Student: This site mixes an exposed strand edge with nonpolar side chains and several arginines, so a binder has to satisfy backbone hydrogen bonds, cover greasy surface and accommodate positive charge. The target is a TnsA endonuclease N-terminal domain-containing protein from Actinomycetes.

Its sequence is: MAHYSGDYASATTGGQVVYESRLELARLLLADFDPAVCGIYAQPLRMVARIEGKVRSHVPDFLLVMCSGTVRVVNVKPASRLQDPKIAQALAWPGHLIERHGWEYEIWSGAEPILLENIRFLAAYRHPGVVPAADVERA

The starting binder, 89 residues long, is: MSEFAREEKKKFKKERKKGKSPYDFLIILRVDDDDDDDDDDKTVVIYFTRELLDFLIEIQPDLLSKLLSNAVDDDDDDVDDILSFIASR

Computed backbone of the complex, before any changes:
Amino acid sequence: MAHYSGDYASATTGGQVVYESRLELARLLLADFDPAVCGIYAQPLRMVARIEGKVRSHVPDFLLVMCSGTVRVVNVKPASRLQDPKIAQALAWPGHLIERHGWEYEIWSGAEPILLENIRFLAAYRHPGVVPAADVERA
Amino acid sequence: MSEFAREEKKKFKKERKKGKSPYDFLIILRVDDDDDDDDDDKTVVIYFTRELLDFLIEIQPDLLSKLLSNAVDDDDDDVDDILSFIASR
């Protein structure tokens, strides 16, 4: 099984946060370097609801606690996968429920490549075991 | 309380006793829409990990209290215990 997963040592929380793809790791890195983010939780909750006559279940990838006190739920999905209407629908119903309860909802599909490259480089110097071995070898 | 929510609560209690669940807490909320057509399909069940629950109790107790006050299961001892703890602080 060619899955990319691991534990990310977060400076924000002082603990480990699980990720299950390179795109998820990128979102974690952005959150960990974002001064407005004060908490990061992986797979924090499960939602179950009857949607169009069928019982559906959803586990968000991350929950961010903003330093302002607001809560942001984040799902990470490549943009190409969002073109599938079934995937788009599967991410939409949890978002409606989350926002109705006063929490923010984000579907994140990437960032500017240069920003990601810079964040990955900075993360290597903070936490030597987090990023590709090539960056660690320079330190 | 909808029948699917009752089944989820029963299943959760069973799995928690067996230690098979990553979740430690469950609430049942009614999600009202803009329409007068009531049915049980507007119920959502939310399971919380211990980590998130502990954070909400310690750092965001007003948010947790608001969520729990909207819970539709009056017989839920876990909900009552948490609300009592928050109120006693």
């Amino acid at each position: 099984m060619a899955h990319y997963s691991g534990d990310y040592a977060s400076a924000t929380t002082g603990g480990q946060v699980v990720y299950e793809s390179r795109l998820e790791l990128a979102r974690l890195l952005l959150a960990d370097f974002d001064p407005a983010v004060c908490g990061i939780y992986a797979q924090p909750l499960r939602m179950v609801a009857r949607i169009e006559g069928k019982v559906r279940s959803h586990v968000p990838d991350f929950l961010l606690v903003m330093c302002s006190g607001t809560v942001r739920v984040v799902n990470v999905k490549p943009a190409s996968r969002l073109q599938d209407p079934k995937i788009a629908q599967a991410l939409a119903w949890p978002g409606h429920l989350i926002e109705r309860h006063g929490w923010e909802y984000e579907i994140w599909s990437g960032a500017e490549p240069i920003l990601l490259e810079n964040i990955r480089f900075l993360a290597a110097y903070r936490h030597p075991g987090v990023v590709p071995a090539a960056d660690v070898e320079r330190a | 309380m909808s029948e699917f929510a009752r089944e989820e609560k029963k299943k959760f209690k069973k799995e928690r006793k067996k230690g098979k669940s990553p979740y430690d807490f469950l609430i049942i909320l009614r999600v009202d829409d803009d329409d007068d057509d009531d049915d049980d399909d507007k119920t959502v069940v939310i399971y919380f990990t211990r980590e998130l629950l502990d954070f909400l109790i310690e750092i965001q107790p007003d948010l947790l209290s608001k969520l729990l006050s909207n819970a539709v299961d009056d017989d839920d001892d876990d909900v009552d215990d948490i609300l009592s703890f928050i109120a006693s602080r």

How do they meet?

Tutor: Every structure and binding effect here is a prediction, not an experimental finding. The binder's second strand pairs with the target's backbone at R46 and V48. Its first helix lies over target V48 and V55, its second over target P44 and L45, and its third by target H101 and W103. Each step is compared with the reference, the best design so far, initially this one.

Student: Does Y23V/F48W retain, exceed or fall short of the reference's binding?

Tutor: It is predicted to fall far short. Binder Y23, in a loop, rests against target L45 and R46, whereas the shorter valine makes no steady contact. On the second strand, W48 only grazes target L45, as F48 grazes target P44. Binder T49 also loses its hydrogen bonds to target P44. Losing the ring at 23 may matter, but the two swaps cannot be separated.

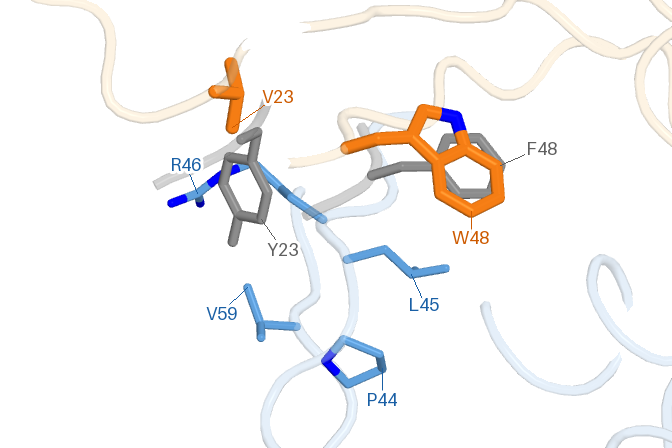
Y23V/F48W near target P44, L45, R46 and V59, with old side chains gray, new ones orange and target residues blue. The close-ups each come from a single predicted structure, whose polar contacts are dashed; the description keeps to bonds found in a majority of the models.

Student: What effect does F4Q/Y47E have?

Tutor: A neutral one: predicted binding is about the same, so the reference stays. In the first helix, F4 covers target V48, A49, R50 and V55, while glutamine keeps only V55. On the pairing strand, E47 preserves the backbone hydrogen bond to target R46 and trades tyrosine's contact with target V48 for a salt bridge to R46. A loss and a gain may be cancelling.

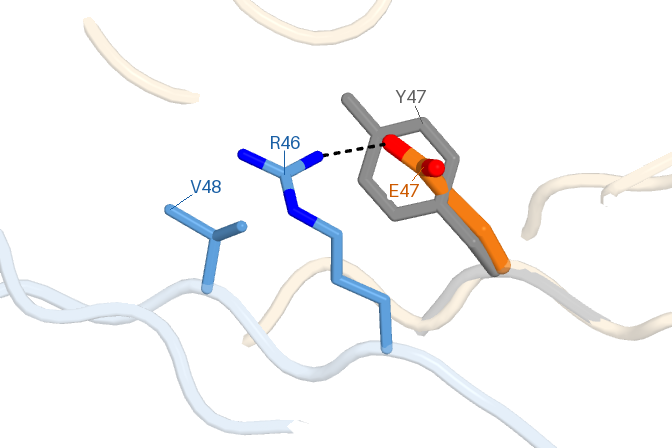
Y47E beside target R46 and V48.

Student: Does V44R/L63R leave the target bound more firmly?

Tutor: No, less firmly, by prediction. Binder R44, on the second strand, keeps valine's contacts with target A49 and L97 and adds W93. Binder R63, in the third helix, still meets target W103 and hydrogen-bonds to the backbone of H101 and G102. These added contacts don't explain the decline, though placing charges against nonpolar surface could be costly.

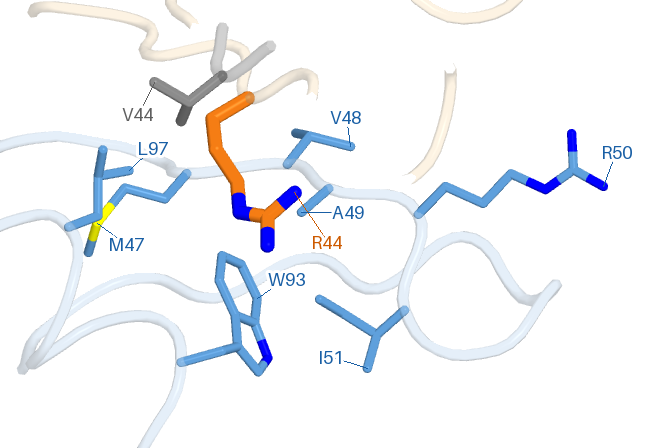
V44R among target A49, W93, L97 and their neighbours.

Student: How does F4L/D41E compare with the reference?

Tutor: It retains about the same modelled binding and isn't carried forward. Binder L4 keeps target V48, A49 and V55 but lets go of R50. In the binder's acidic loop, E41 still touches target R50 but lacks aspartate's salt bridge. Neither lost interaction seems essential here.

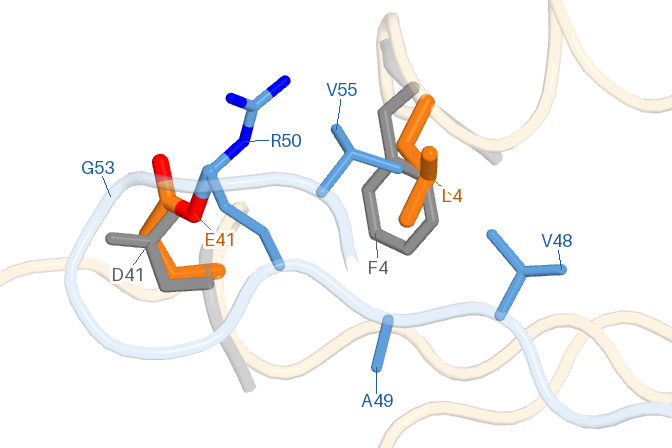
F4L/D41E near target V48, A49, R50 and V55.

Student: How would you characterise E8P/F55M?

Tutor: Unfavourable: predicted binding suffers. Binder E8 lies against target V48, while proline has no steady contact. In the second helix, M55 meets target Y41 and V65 just as phenylalanine does. The binder shifts position, and its F4 leaves target V48, A49 and V55. Proline lacks the backbone NH that a helix uses, so it may disturb the first helix, although it isn't tested alone.

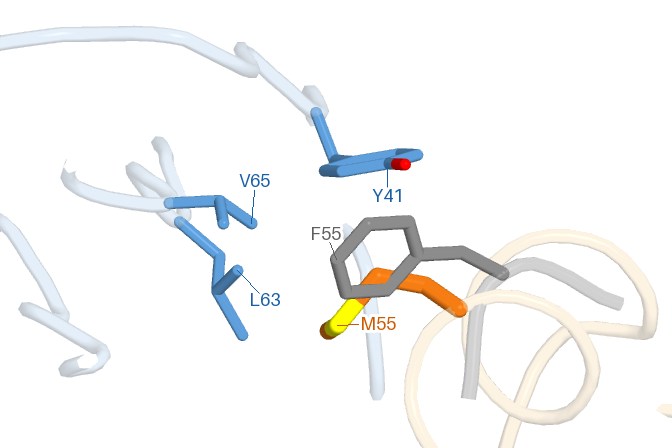
F55M beside target Y41, L63 and V65.

Student: Is the target held more firmly with D33E/L52E?

Tutor: No, far less firmly in the model. Loop residue D33 only brushes target R100, and E33 has no steady partner. In the second helix, binder L52 nestles against target P44, L45 and L63, while glutamate merely skims Q43, P44 and L45. Binder E8 and Y23 lose contacts too. The likelier culprit is the carboxylate at 52, which would have to shed water to occupy that greasy patch.

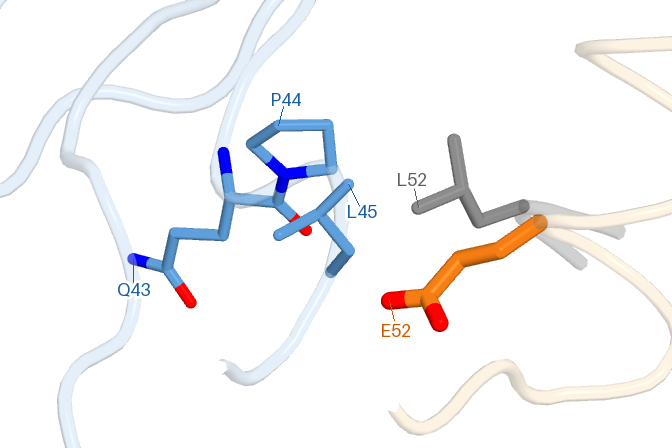
L52E near target Q43, P44 and L45, with the old binder laid onto the new pose.

Student: Where does F4V/I46T stand?

Tutor: Level with the reference in predicted binding, so nothing changes. Binder V4 reaches only target R50 and V55. On the pairing strand, T46 gives up isoleucine's contact with target L45 and just grazes R46 and M47. Binder T49 loses its hydrogen bonds to target P44 as well. The contacts don't explain why these losses cost so little.

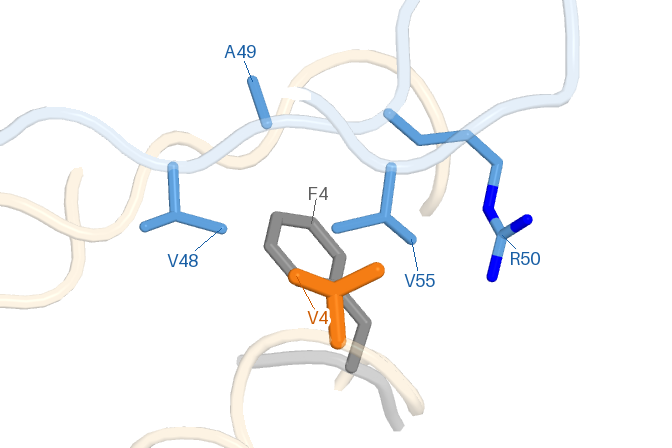
F4V near target V48, A49, R50 and V55.

Student: What does K11D/T49I do to binding?

Tutor: Predicted binding is essentially unaltered, and the reference stands. Binder K11, in the first helix, sits near the like charge of target R46; aspartate removes that pairing but finds no steady partner. Loop residue I49 keeps the backbone-to-backbone hydrogen bond and packing with target P44, losing only threonine's side-chain bond. That hydroxyl appears dispensable.

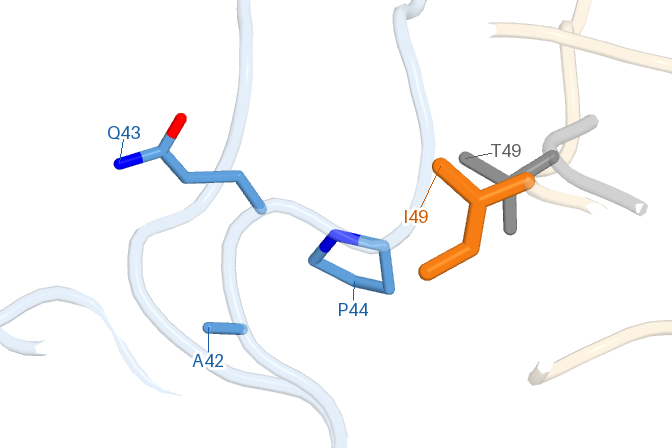
T49I beside target A42, Q43 and P44.

Student: Does K11F/V31N tighten the grip?

Tutor: No, it is predicted to be far weaker, and the model cannot place the binder with confidence. That leaves no new contacts to interpret. In the reference, binder K11 is near target R46, and loop residue V31 leans on target L97 and R100. Polar asparagine might suit that leucine poorly, but phenylalanine at 11 could equally be responsible.

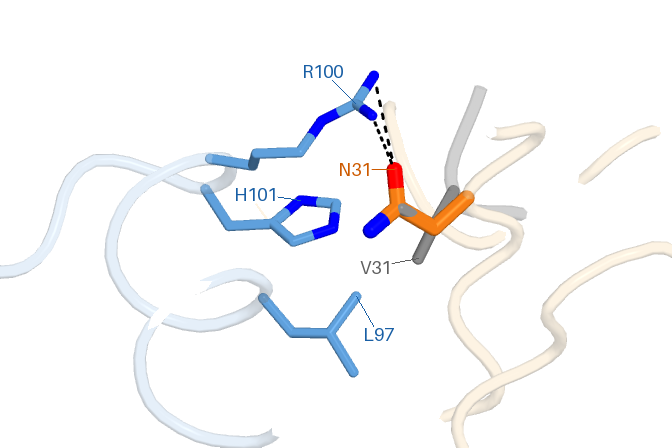
V31N near target L97, R100 and H101.

Student: Does V44F/L52W exceed the reference, match it or fall short?

Tutor: It matches it in the predictions and isn't kept. Binder F44 meets target A49 and L97, as valine does. Binder W52 keeps leucine's contacts with target P44, L45 and L63 and adds Y41 and W103, while binder T49 comes away from P44. The patch seems to accept a larger hydrophobic group, with no net gain for this pair.

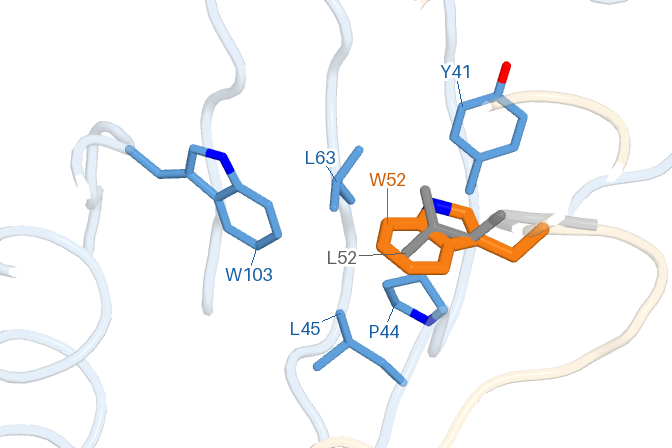
L52W among target Y41, P44, L45, L63 and W103.

Student: What is the effect of F4R/L52S?

Tutor: Strongly unfavourable for predicted binding. Binder R4 loses target V48 and A49 and brings a positive charge close to target R50. Binder S52 hydrogen-bonds to the backbone of target P44 but abandons L45 and L63, and binder T49 detaches from P44. Either swap could hurt, but with the glutamate and tryptophan results, this suggests that position 52 needs nonpolar bulk.

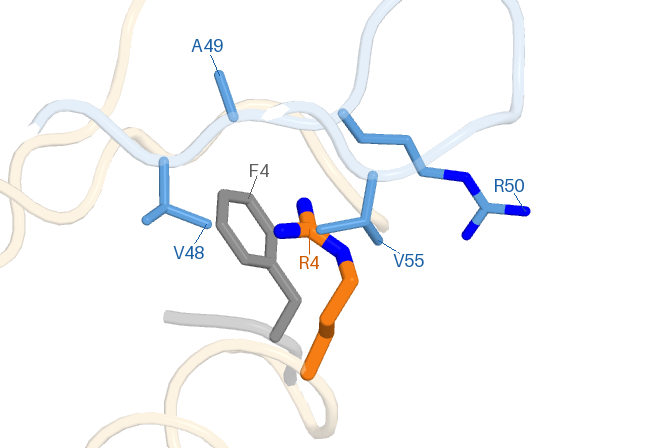
F4R near target V48, A49, R50 and V55.

Student: Is binding any firmer with F4W/Y47E?

Tutor: Yes, it is predicted to be firmer, and this becomes the reference. Binder W4 covers the same target residues as phenylalanine: V48, A49, R50 and V55. Binder E47 again forms a salt bridge to target R46, and binder E8 now does too. This design differs from F4Q/Y47E only at position 4, so tryptophan outperforms glutamine there, probably by burying more surface. Whether it would help without E47 is untested.

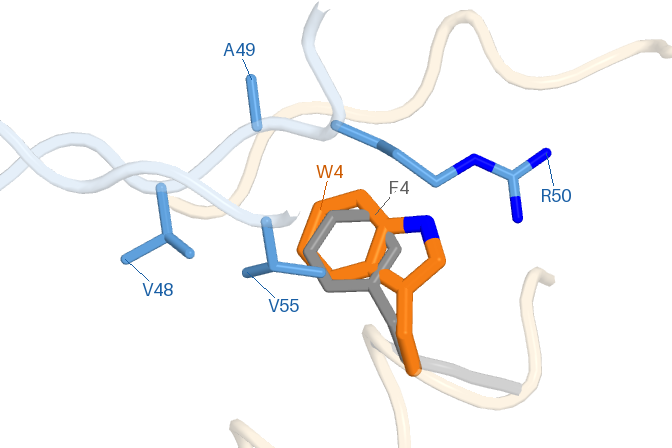
F4W against target V48, A49, R50 and V55.

Student: How does D39N/L63Y measure up to that new reference?

Tutor: It exceeds it in predicted binding, so both swaps join W4 and E47 in the reference. Binder Y63 lies against target H101 as well as W103, where leucine meets only W103. Loop residue N39 lightly brushes target A49, R50, I51 and L97, where aspartate brushes only R50. Next door, binder D40 gains a backbone hydrogen bond with target R50. Aromatic packing and a better-seated loop are both plausible causes.

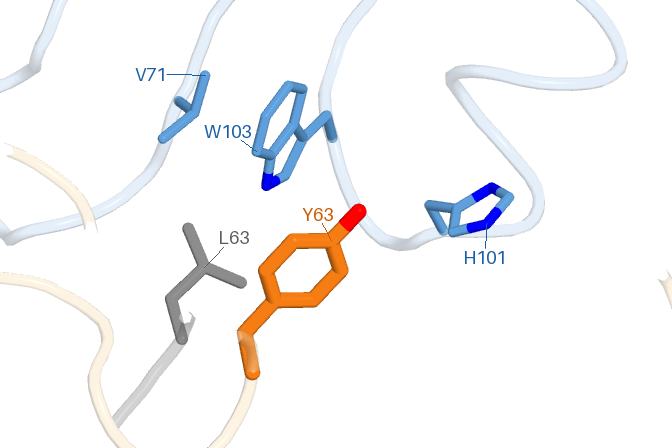
L63Y near target V71, H101 and W103.

Student: How does binding respond to Y23F/D36E?

Tutor: It is predicted to stay about the same, so the reference holds. Binder F23 keeps tyrosine's contacts with target L45 and R46 and adds V59, suggesting that the hydroxyl is unnecessary. Loop position 36 has no steady target contact with either acid.

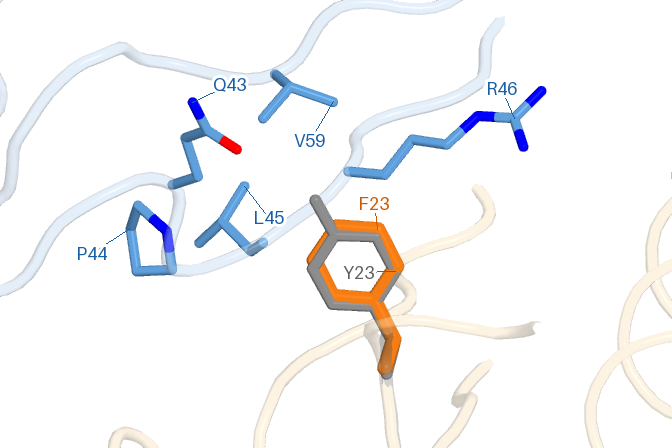
Y23F beside target L45, R46 and V59.

Student: And is the target bound more firmly with Y23F/K66R?

Tutor: No, about as firmly in the model, and the reference is unchanged. Binder F23 now touches target P44 along with L45, R46 and V59. In the third helix, neither K66 nor R66 engages the target steadily. Both Y23F designs hold level, unlike the one carrying valine, which hints that the ring is what counts.

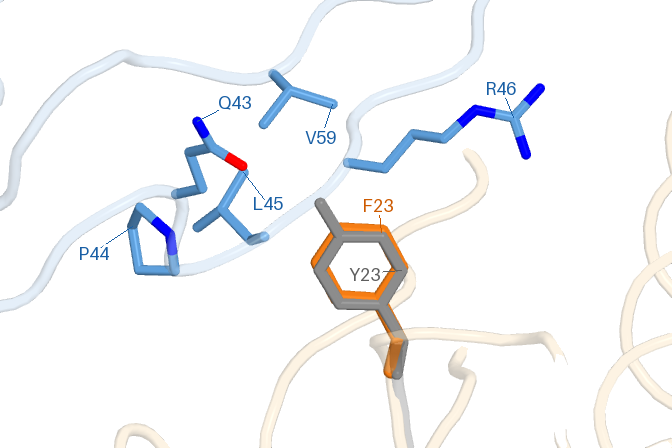
Y23F near target P44, L45, R46 and V59.

Student: Does W4L/F48M retain the reference's binding?

Tutor: It is predicted to fall short. Binder L4 keeps target V48, A49 and V55 but loses R50. Binder F48 rests on target L45 in this reference, whereas methionine only skims P44 and L45. Binder D40 also loses its backbone bond to target R50. Leucine was tolerated in place of F4, so it may lack an advantage peculiar to tryptophan, or M48 may be the cause.

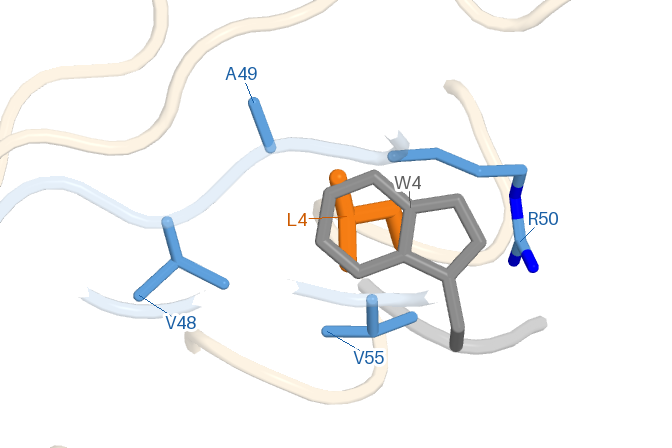
W4L near target V48, A49, R50 and V55.

Student: Which design comes out best overall?

Tutor: The one carrying F4W/D39N/Y47E/L63Y, predicted to bind far better than the start, with a confidently modelled interface.

Its sequence is: MSEWAREEKKKFKKERKKGKSPYDFLIILRVDDDDDDDNDDKTVVIEFTRELLDFLIEIQPDYLSKLLSNAVDDDDDDVDDILSFIASR

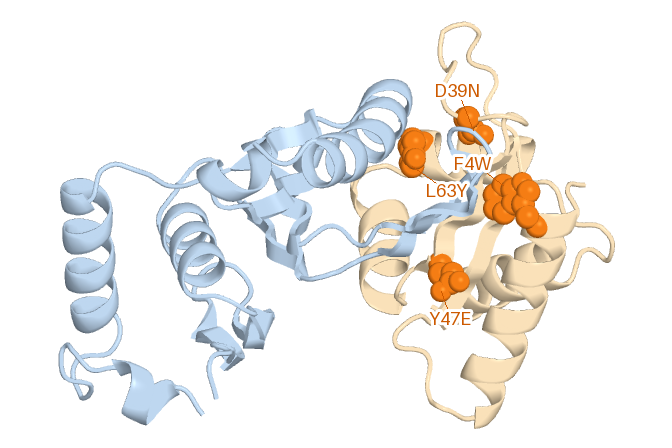
The whole final complex, with the target pale blue, the binder pale orange and side chains that differ from the start as orange spheres.

Student: So what does this target want from a binder?

Tutor: The predictions favor backbone pairing along its exposed strand, from binder V45, E47 and D40 to target V48, R46 and R50, with acidic side chains meeting those two arginines. Around that, they favor tryptophan at binder position 4 over target V48 and V55, an aromatic ring at 23 against target L45 and R46, and leucine or a larger hydrophobic group at 52 on target P44 and L45. Tyrosine at 63, against target H101 and W103, belongs to the best design together with N39.

Since the swaps come in pairs, the warnings are tentative. The predictions disfavor designs with a charged or small polar residue at binder position 52, valine at 23, proline in the first helix, or arginines at 44 and 63, and they give reason to leave binder V31 and F48 in place.